# Reading a nanobody's grip on a bacterial HMA domain, one change at a time

What is the target? It is an HMA domain-containing protein from Bacteria, and the sequence here may be one domain of it. HMA domains are small folds best known for handling metal ions.

Target sequence: MPRPPAFGGMRLQPGSRSKRPSPRSATRLRNRYMEKKIVKIPAIGGHYSLIEMRDELSLLEGVKDVKVDITTKQARFIWETPATWEKIKERISAIGYPPQE

What is the binder? It is a nanobody, a single antibody domain that usually meets its target through three loops, CDR1 to CDR3.

Starting nanobody: EVQLVESGGGLVQAGESLRLSCAASGSISSDAFVGWYRQPPGKQREGVAAIDSGGEILYAESVKGRFAISKANAKNTVYLQMNSLRPEDTAVYYCKVTQNGERYWGQGTQVTVSS

Computed backbone of the complex, before any changes:
């Protein structure tokens, strides 16, 4: 198994940031690419469901926050690249929390 | 590769305390997701307590205020202090560590709380 989380294959390193942050305009655009989705997940049974979803999503780079409301069965996900809603949805569905919609 | 072994389970009466330990055969990373899960008789396994990769501590509502998770990375050990135990806490308790892209589960330790 790899040592500490070294995302394999990378060649990129945050410190080498070849990038750029882009020009000031692109910086504003980057701040706008963080995405949010609120969905109903009927299988949420309590705060234990939040533990399980955060555990699963801890393996997915880019996920920034997960919260749940156990009364309404809604969950809020916040993420940025490289995470996508499709990857988040796939992962939480696989552990028994498929969202509606 | 990390192997996890739970200990500290047993039979206790309601209101008593137990402390579970989870000894890892290797290092637990400082940003590992560590947690305790339990499987009550005839039910699905459920999350009980966790320290996430950012250090936030999470509890299932049914145990909040009674259970405390902690870790001692220098000892490669995760703990679950269980106070004010109830018969509903009866379950096999599993330690889980997620790190380095891998998930590791312990074999489980039985906790039985009699009334």
């Amino acid at each position: 198994m790899p040592r500490p989380p070294a995302f394999g294959g990378m060649r990129l390193q945050p410190g080498s940031r070849s990038k750029r942050p882009s020009p000031r305009s692109a910086t504003r655009l980057r701040n706008r690419y963080m995405e949010k989705k609120i969905v109903k997940i009927p299988a949420i049974g309590g705060h234990y469901s939040l533990i399980e979803m955060r555990d699963e999503l801890s393996l997915l780079e880019g996920v920034k926050d997960v919260k749940v409301d156990i009364t309404t069965k809604q969950a809020r996900f916040i993420w940025e690249t490289p995470a996508t809603w499709e990857k988040i949805k796939e992962r939480i569905s696989a552990i028994g929390y498929p969202p509606q919609e | 590769e990390v192997q996890l072994v739970e200990s500290g389970g047993g039979l206790v009466q309601a209101g008593e305390s137990l402390r579970l330990s989870c000894a890892a055969s290797g290092s637990i990373s400082s940003d590992a997701f560590v947690g305790w899960y339990r499987q009550p008789p005839g039910k699905q396994r459920e999350g009980v307590a966790a320290i996430d990769s950012g250090g936030e501590i999470l509890y299932a509502e049914s145990v909040k205020g009674r259970f405390a998770i902690s870790k001692a990375n220098a000892k490669n050990t995760v703990y679950l202090q269980m106070n004010s135990l109830r018969p509903e806490d009866t379950a096999v308790y599993y330690c889980k560590v997620t790190q380095n892209g891998e998930r590791y589960w312990g074999q489980g330790t039985q906790v039985t709380v009699s009334s």

Residues are counted straight along each chain shown, not by an antibody numbering scheme. Structures and binding outcomes alike are computed predictions; nothing here was measured in a laboratory.

Where does the nanobody sit? In the model it covers a mostly helical patch of the target: H47, Y48, L50, I51, E52, R54, D55, E56, S58 and L59, plus E61 in a loop. The patch mixes greasy residues with charges of both signs. The starting binder answers with D52 and E56 in CDR2, which form salt bridges to the target's R54, and with K96 and R103 in CDR3, which pair with the target's D55 and E56. F33 in CDR1 lies against R54 and D55. Framework residues Y37, E46, G47, A60 and E61 add contacts around the edge.

## F33→Y

I only have budget for variants that improve binding. Does F33→Y qualify, when F33 in CDR1 rests on the target's R54 and D55?

It doesn't; predicted binding goes down by a large margin, and F33 stays. Y33 keeps both neighbors, adds S58, and its side chain hydrogen-bonds to the backbone of I51. But the pose shifts, and the binder's Y37 loses its contact with the target's E52. The added polar hydroxyl may be what disturbs the fit.

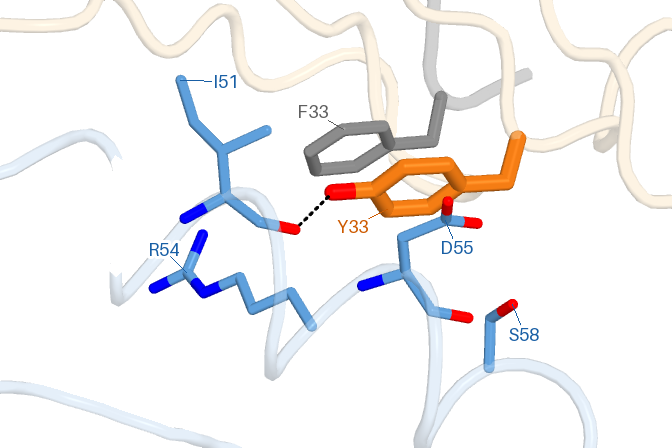
Close-up of F33→Y with the target's I51, R54, D55 and S58; the old side chain is gray, the new one orange and the target's residues blue. Here and below, any dashes link polar atoms that lie close in one sampled model; the text counts only contacts that most of the models share.

## F33→L

Pick the right word for the F33→L variant's binding: stronger or weaker? The ring of F33 touches the target's R54 and D55, and leucine would replace it with a branched, non-aromatic chain.

Weaker, and by a lot, in the prediction, so F33 stays again. The model finds no placement it can trust, so there are no new contacts to read. Leucine is greasy too, which suggests that the aromatic ring itself matters here.

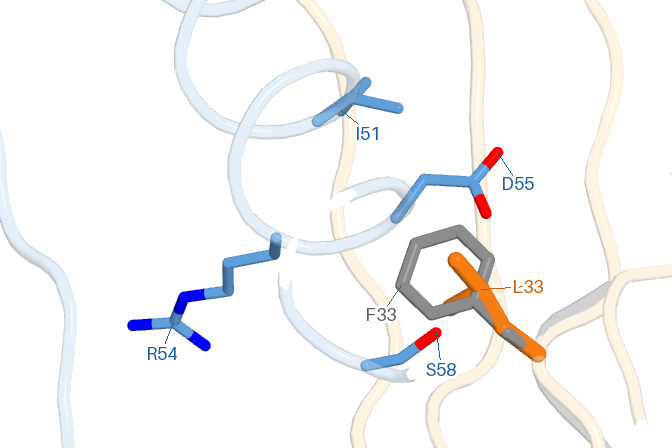
Close-up of F33→L, laid onto the earlier design's pose, with the target's I51, R54, D55 and S58.

## T98→Q

Could you possibly give me your verdict on T98→Q: a help, a hindrance, or neither for binding the target? T98 in CDR3 hydrogen-bonds to the target's D55 and rests on L59.

A hindrance, and a large one by prediction; T98 remains. No dependable pose emerges for Q98. Glutamine can still hydrogen-bond, so its greater length is the likelier problem.

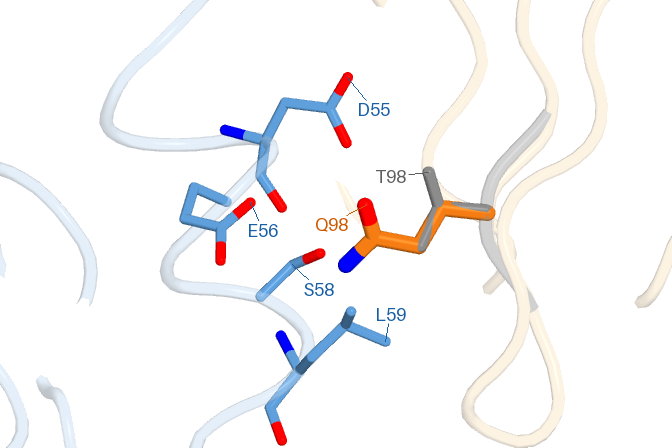
Close-up of T98→Q, laid onto the earlier design's pose, with the target's D55, E56, S58 and L59.

## T98→S

I am working through a panel of designs and would really appreciate your view: does T98→S make the binder stick better to the target? Serine keeps T98's hydroxyl, which bonds to D55, but drops the methyl group beside it.

Yes, predicted binding improves, and S98 is carried forward in the best design so far. S98 keeps both the hydrogen bond to D55 and the contact with L59. Nearby, the side chain of the binder's R103 gains a hydrogen bond to the backbone of the target's E56. Perhaps the smaller residue gives its surroundings room to settle.

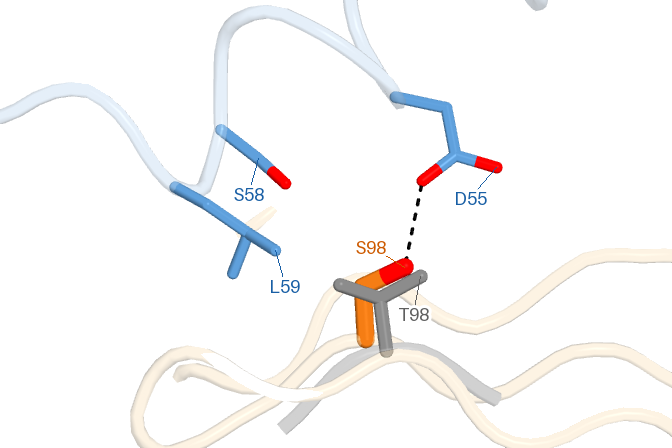
Close-up of T98→S with the target's D55, S58 and L59.

## F33→L, now alongside S98

Can I order F33→L without worrying about losing binding, now that S98 is in place? In this design F33 touches the target's S58 as well as R54 and D55.

No, binding likely drops, and steeply. F33 is kept. Once more the model offers no reliable pose for L33. The new serine does not rescue leucine, which fits the idea that this spot calls for an aromatic ring.

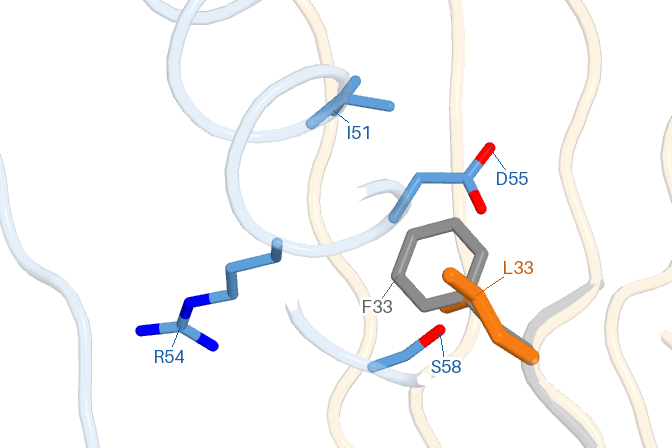
Close-up of F33→L, laid onto the earlier design's pose, with the target's I51, R54, D55 and S58.

## F33→H

I only have budget for variants that improve binding. Does F33→H qualify? It swaps the phenyl ring touching R54, D55 and S58 for a smaller, more polar one.

It doesn't; predicted binding falls far below the best design so far, which keeps F33. H33 touches the same three target residues, yet S98 loses its contact with L59 and R103 loses its hydrogen bond to the backbone of E56. An aromatic ring alone seems not to be enough; a greasy one appears to suit the site better.

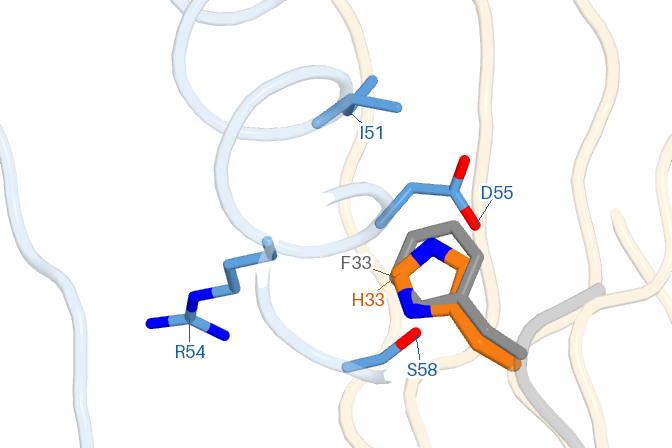
Close-up of F33→H with the target's I51, R54, D55 and S58.

## R103→W

Pick the right word for the R103→W variant's binding: stronger or weaker? R103 in CDR3 forms a salt bridge with the target's E56, hydrogen-bonds to its backbone and rests on L59, though it also sits near the like-charged R91.

Weaker, by a wide margin, according to the prediction, and R103 stays. W103 yields no pose worth reading. Tryptophan is large and carries no charge, so it cannot replace the salt bridge to E56.

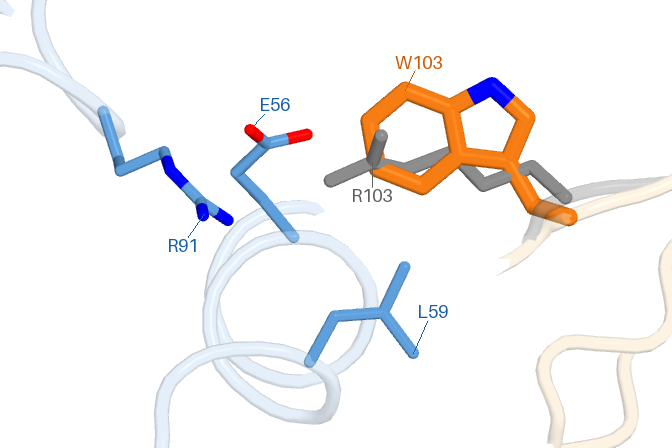
Close-up of R103→W, laid onto the earlier design's pose, with the target's E56, L59 and R91.

## S98→E

Could you possibly give me your verdict on S98→E: a help, a hindrance, or neither? S98 hydrogen-bonds to the target's D55 and touches L59.

A hindrance, with a large predicted loss, so S98 holds its place. The model cannot place E98 with confidence. Glutamate is longer than serine and negatively charged, and it would arrive beside the acidic D55, so repulsion is a plausible cause.

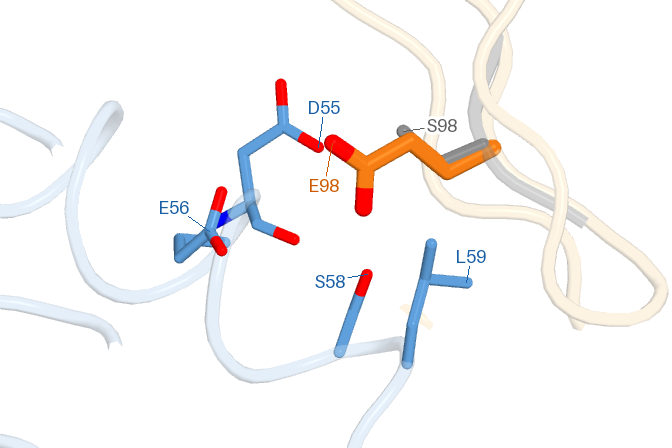
Close-up of S98→E, laid onto the earlier design's pose, with the target's D55, E56, S58 and L59.

## L58→I

I am working through a panel of designs and would value your view: does L58→I make the binder stick better? L58 in CDR2 lies against the target's I51 and R54, and isoleucine is the same size with a different branch point.

No, it makes predicted binding worse, though less drastically than the losses so far. L58 stays. I58 keeps both contacts and adds L50, while the binder's A50 reaches I51 and R103 packs against E56. The contacts do not explain the decline.

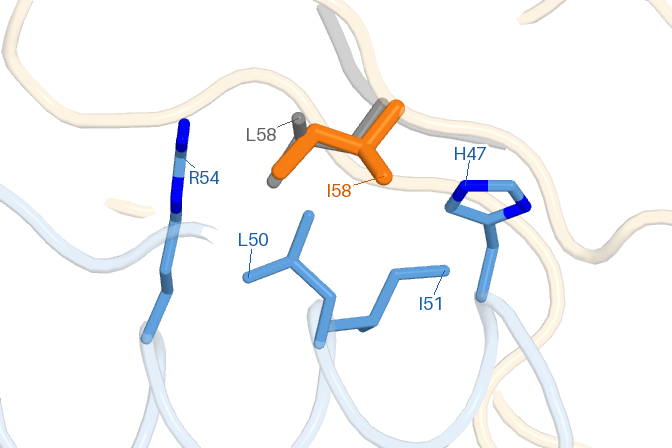
Close-up of L58→I with the target's H47, L50, I51 and R54.

## S53→R

Can I order S53→R without worrying about losing binding? S53 in CDR2 makes no steady contact with the target, so the change puts a long, charged side chain where little is happening.

Yes, binding should improve, and R53 joins S98 in the best design so far. The side chain of R53 hydrogen-bonds to the backbone of the target's S58 and rests against that residue. The likely gain is reach: arginine touches a part of the target that serine could not.

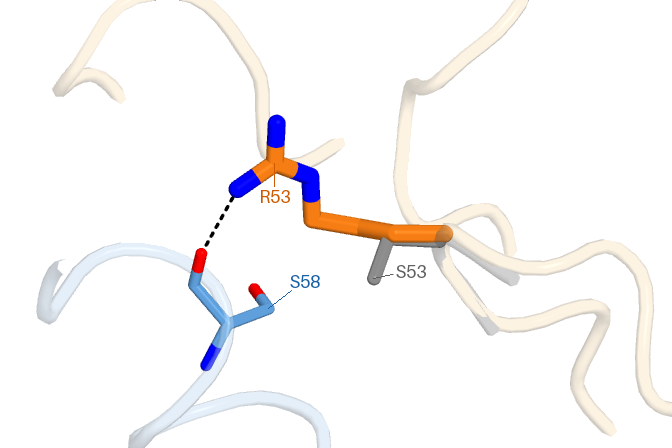
Close-up of S53→R with the target's S58.

## D52→F

I only have budget for variants that improve binding. Does D52→F qualify, given that D52 in CDR2 forms a salt bridge with the target's R54?

It doesn't; predicted binding drops sharply, and D52 is retained. The model gives no trustworthy pose for F52. Phenylalanine has no negative charge to offer R54, which probably accounts for much of the loss.

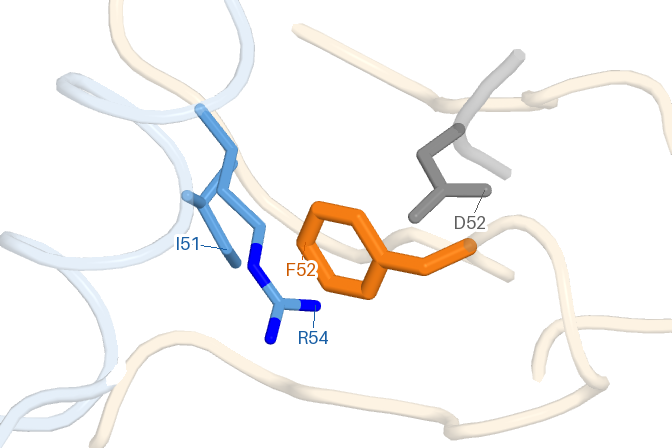
Close-up of D52→F with the target's I51 and R54.

## F33→R

Pick the right word for the F33→R variant's binding: stronger or weaker? A positive charge would replace the ring that touches R54, D55 and S58.

Weaker, and greatly so, in the prediction; F33 stays. The binder takes a different pose, in which R33 forms a salt bridge with the target's E56, touches I95 and lies near the like-charged R91. One new salt bridge does not appear to make up for losing the greasy ring and the original arrangement.

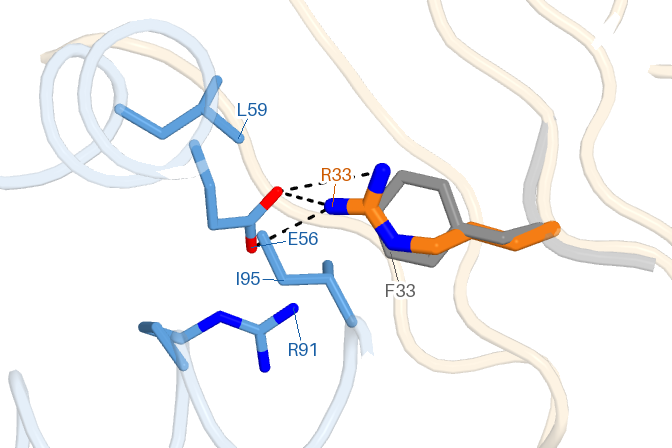
Close-up of F33→R, with the old binder laid onto the new pose, and the target's E56, L59, R91 and I95.

## D52→Q

Could you possibly give me your verdict on D52→Q: a help, a hindrance, or neither? Glutamine is polar like D52, but it has no charge with which to keep the salt bridge to R54.

A hindrance, again a large one by prediction, so D52 remains. Q52 does hydrogen-bond to R54 and pack against it, and Y37 gains contact with D55, but R53 loses its hold on S58. Polarity without the negative charge looks insufficient.

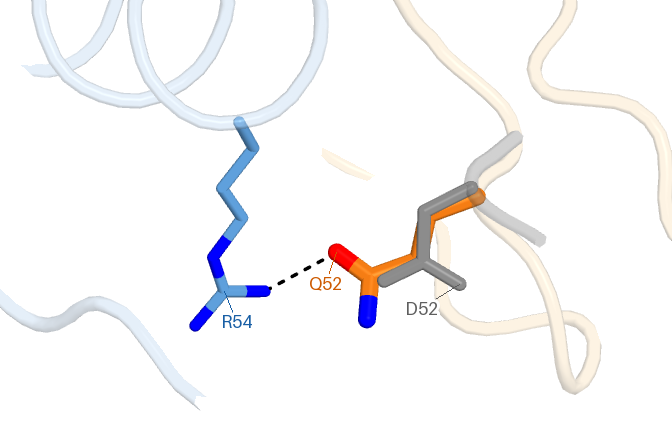
Close-up of D52→Q with the target's R54.

## D52→L

Does D52→L make the binder stick better to the target? It trades the acid that pairs with R54 for a greasy side chain.

No, it makes predicted binding much worse, and D52 stays in the best design so far. No firm pose appears for L52. As with phenylalanine, nothing is left to balance the charge of R54.

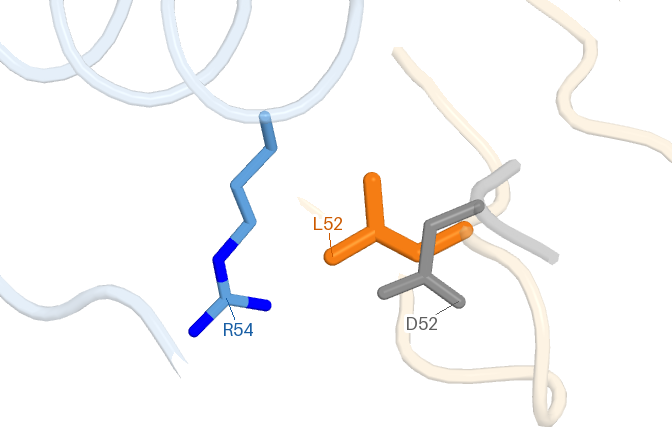
Close-up of D52→L with the target's R54.

## S98→I

Can I order S98→I without worrying about losing binding? Isoleucine is bulkier than S98 and lacks the hydroxyl that bonds to D55.

No, binding likely drops, and heavily; S98 is kept. I98 still touches D55 and L59, Y37 reaches I51, and R103 gains a salt bridge to D55 and a hydrogen bond to its backbone. Against that, S98's hydrogen bond is gone and F33 no longer touches S58. A small hydroxyl-bearing residue seems to fit better than a greasy one.

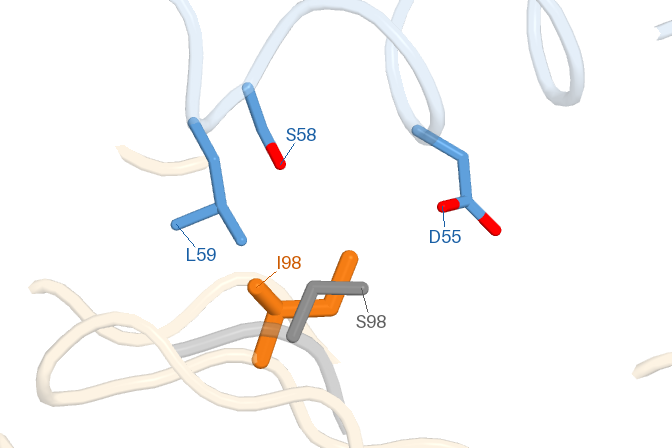
Close-up of S98→I with the target's D55, S58 and L59.

## K96→Y

I only have budget for variants that improve binding. Does K96→Y qualify? K96 in CDR3 packs against the target's D55 and forms a salt bridge with it.

It doesn't; predicted binding goes far down, and K96 stays for now. Y96 still touches D55 and hydrogen-bonds to it, but S98 loses its contacts with D55 and L59, and A60 loses Y48. The bulky ring may crowd its neighbors.

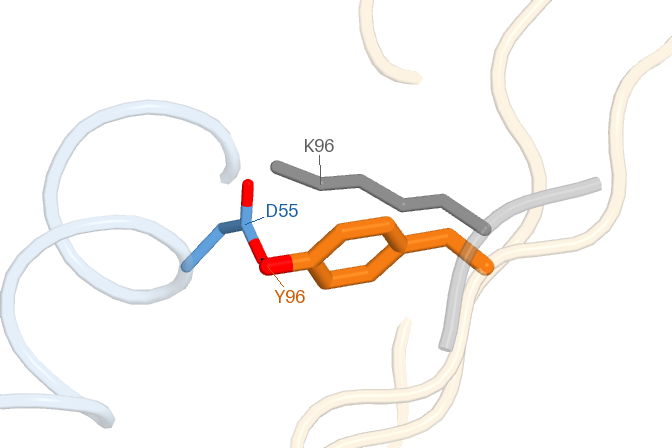
Close-up of K96→Y with the target's D55.

## D52→T

Pick the right word for the D52→T variant's binding: stronger or weaker? Threonine is small and polar, but it cannot form D52's salt bridge with R54.

Weaker, by a large predicted margin, so D52 remains. The model reaches no confident placement for T52. The missing negative charge is again the simplest explanation.

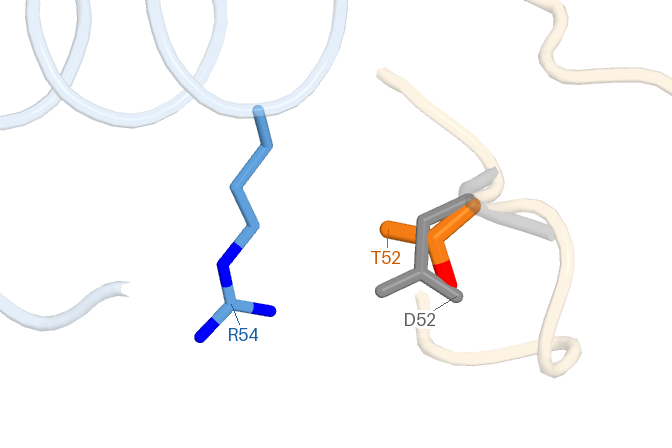
Close-up of D52→T, laid onto the earlier design's pose, with the target's R54.

## K96→V

Could you possibly give me your verdict on K96→V: a help, a hindrance, or neither? Valine is small and greasy, so it gives up K96's salt bridge with D55.

A help, by prediction, and V96 joins S98 and R53 in the best design so far. V96 itself makes only marginal contact with D55. R103 now packs against D55, hydrogen-bonds to its backbone and is no longer close to R91; Y37 also touches D55, while F33 loses S58. Perhaps the small valine leaves D55 free for R103, where tyrosine still occupied it.

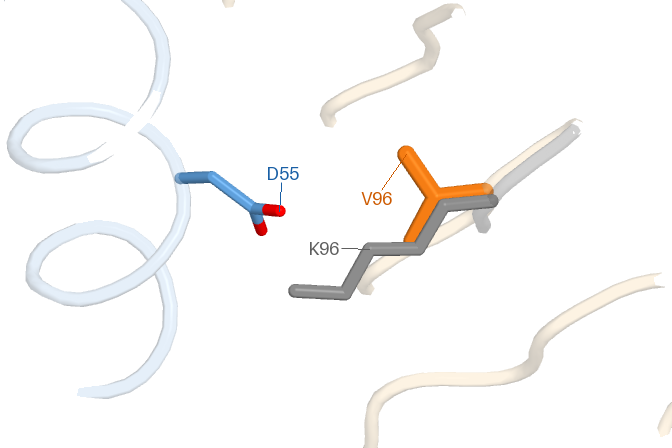
Close-up of K96→V with the target's D55.

## R103→P

Does R103→P make the binder stick better to the target? R103 now forms salt bridges with both D55 and E56, hydrogen-bonds to the backbone of D55 and packs against D55 and L59.

No, it makes predicted binding far worse, and R103 stays. P103 gives no pose that can be relied on. Proline has neither the charge nor the reach to replace arginine here.

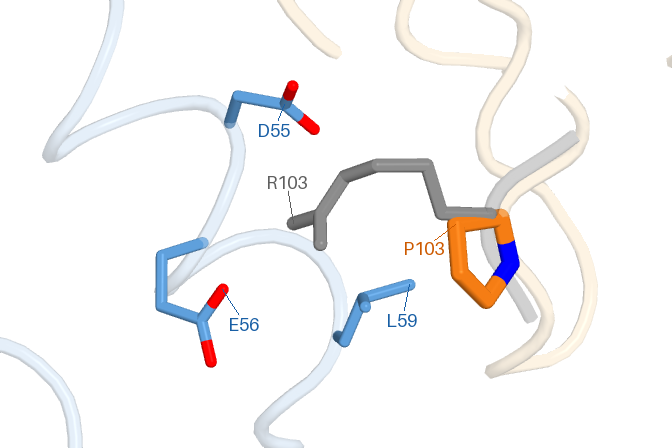
Close-up of R103→P, laid onto the earlier design's pose, with the target's D55, E56 and L59.

## The best design overall

Which design comes out ahead? It is the starting nanobody with T98→S, S53→R and K96→V, and its predicted binding is far better than the start's. Each change helped when added to the design before it, but R53 and V96 were never tried alone.

Final nanobody: EVQLVESGGGLVQAGESLRLSCAASGSISSDAFVGWYRQPPGKQREGVAAIDRGGEILYAESVKGRFAISKANAKNTVYLQMNSLRPEDTAVYYCVVSQNGERYWGQGTQVTVSS

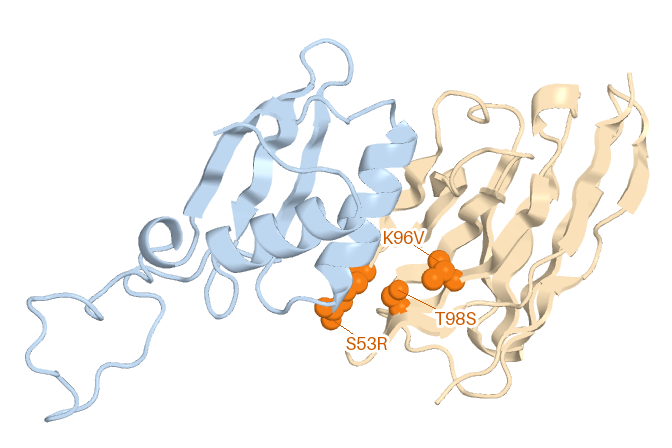
The whole final complex, with the target pale blue, the binder pale orange and the side chains that differ from the start shown as orange spheres.

## What this target wants from a binder

Which positions carry the interface? The predictions favor keeping F33, D52 and R103, where every replacement tried brings a large loss. At 33, facing R54 and D55, they favor a greasy aromatic ring; a hydroxyl, a more polar ring, a non-aromatic chain and a positive charge all fail. At 52 they favor a negative charge opposite the target's R54, since polar and greasy substitutes alike fall short. At 103 they favor a long, positive side chain that can pair with the acidic D55 and E56.

Where is there room to improve? At 98, a small residue with a hydroxyl is favored, serine over threonine, while longer, acidic or greasy replacements do badly. At 53, a long arginine that reaches S58 helps. At 96, small valine beats lysine, but bulky tyrosine does not, and valine was tried only with S98 and R53 already present. At 58, leucine is preferred to isoleucine for reasons the contacts leave open.

What should be avoided? Mainly, removing the charges that face R54, D55 and E56, and crowding the space around S98. Nor is counting contacts enough: several changes here keep or even add contacts and are still predicted to bind less well.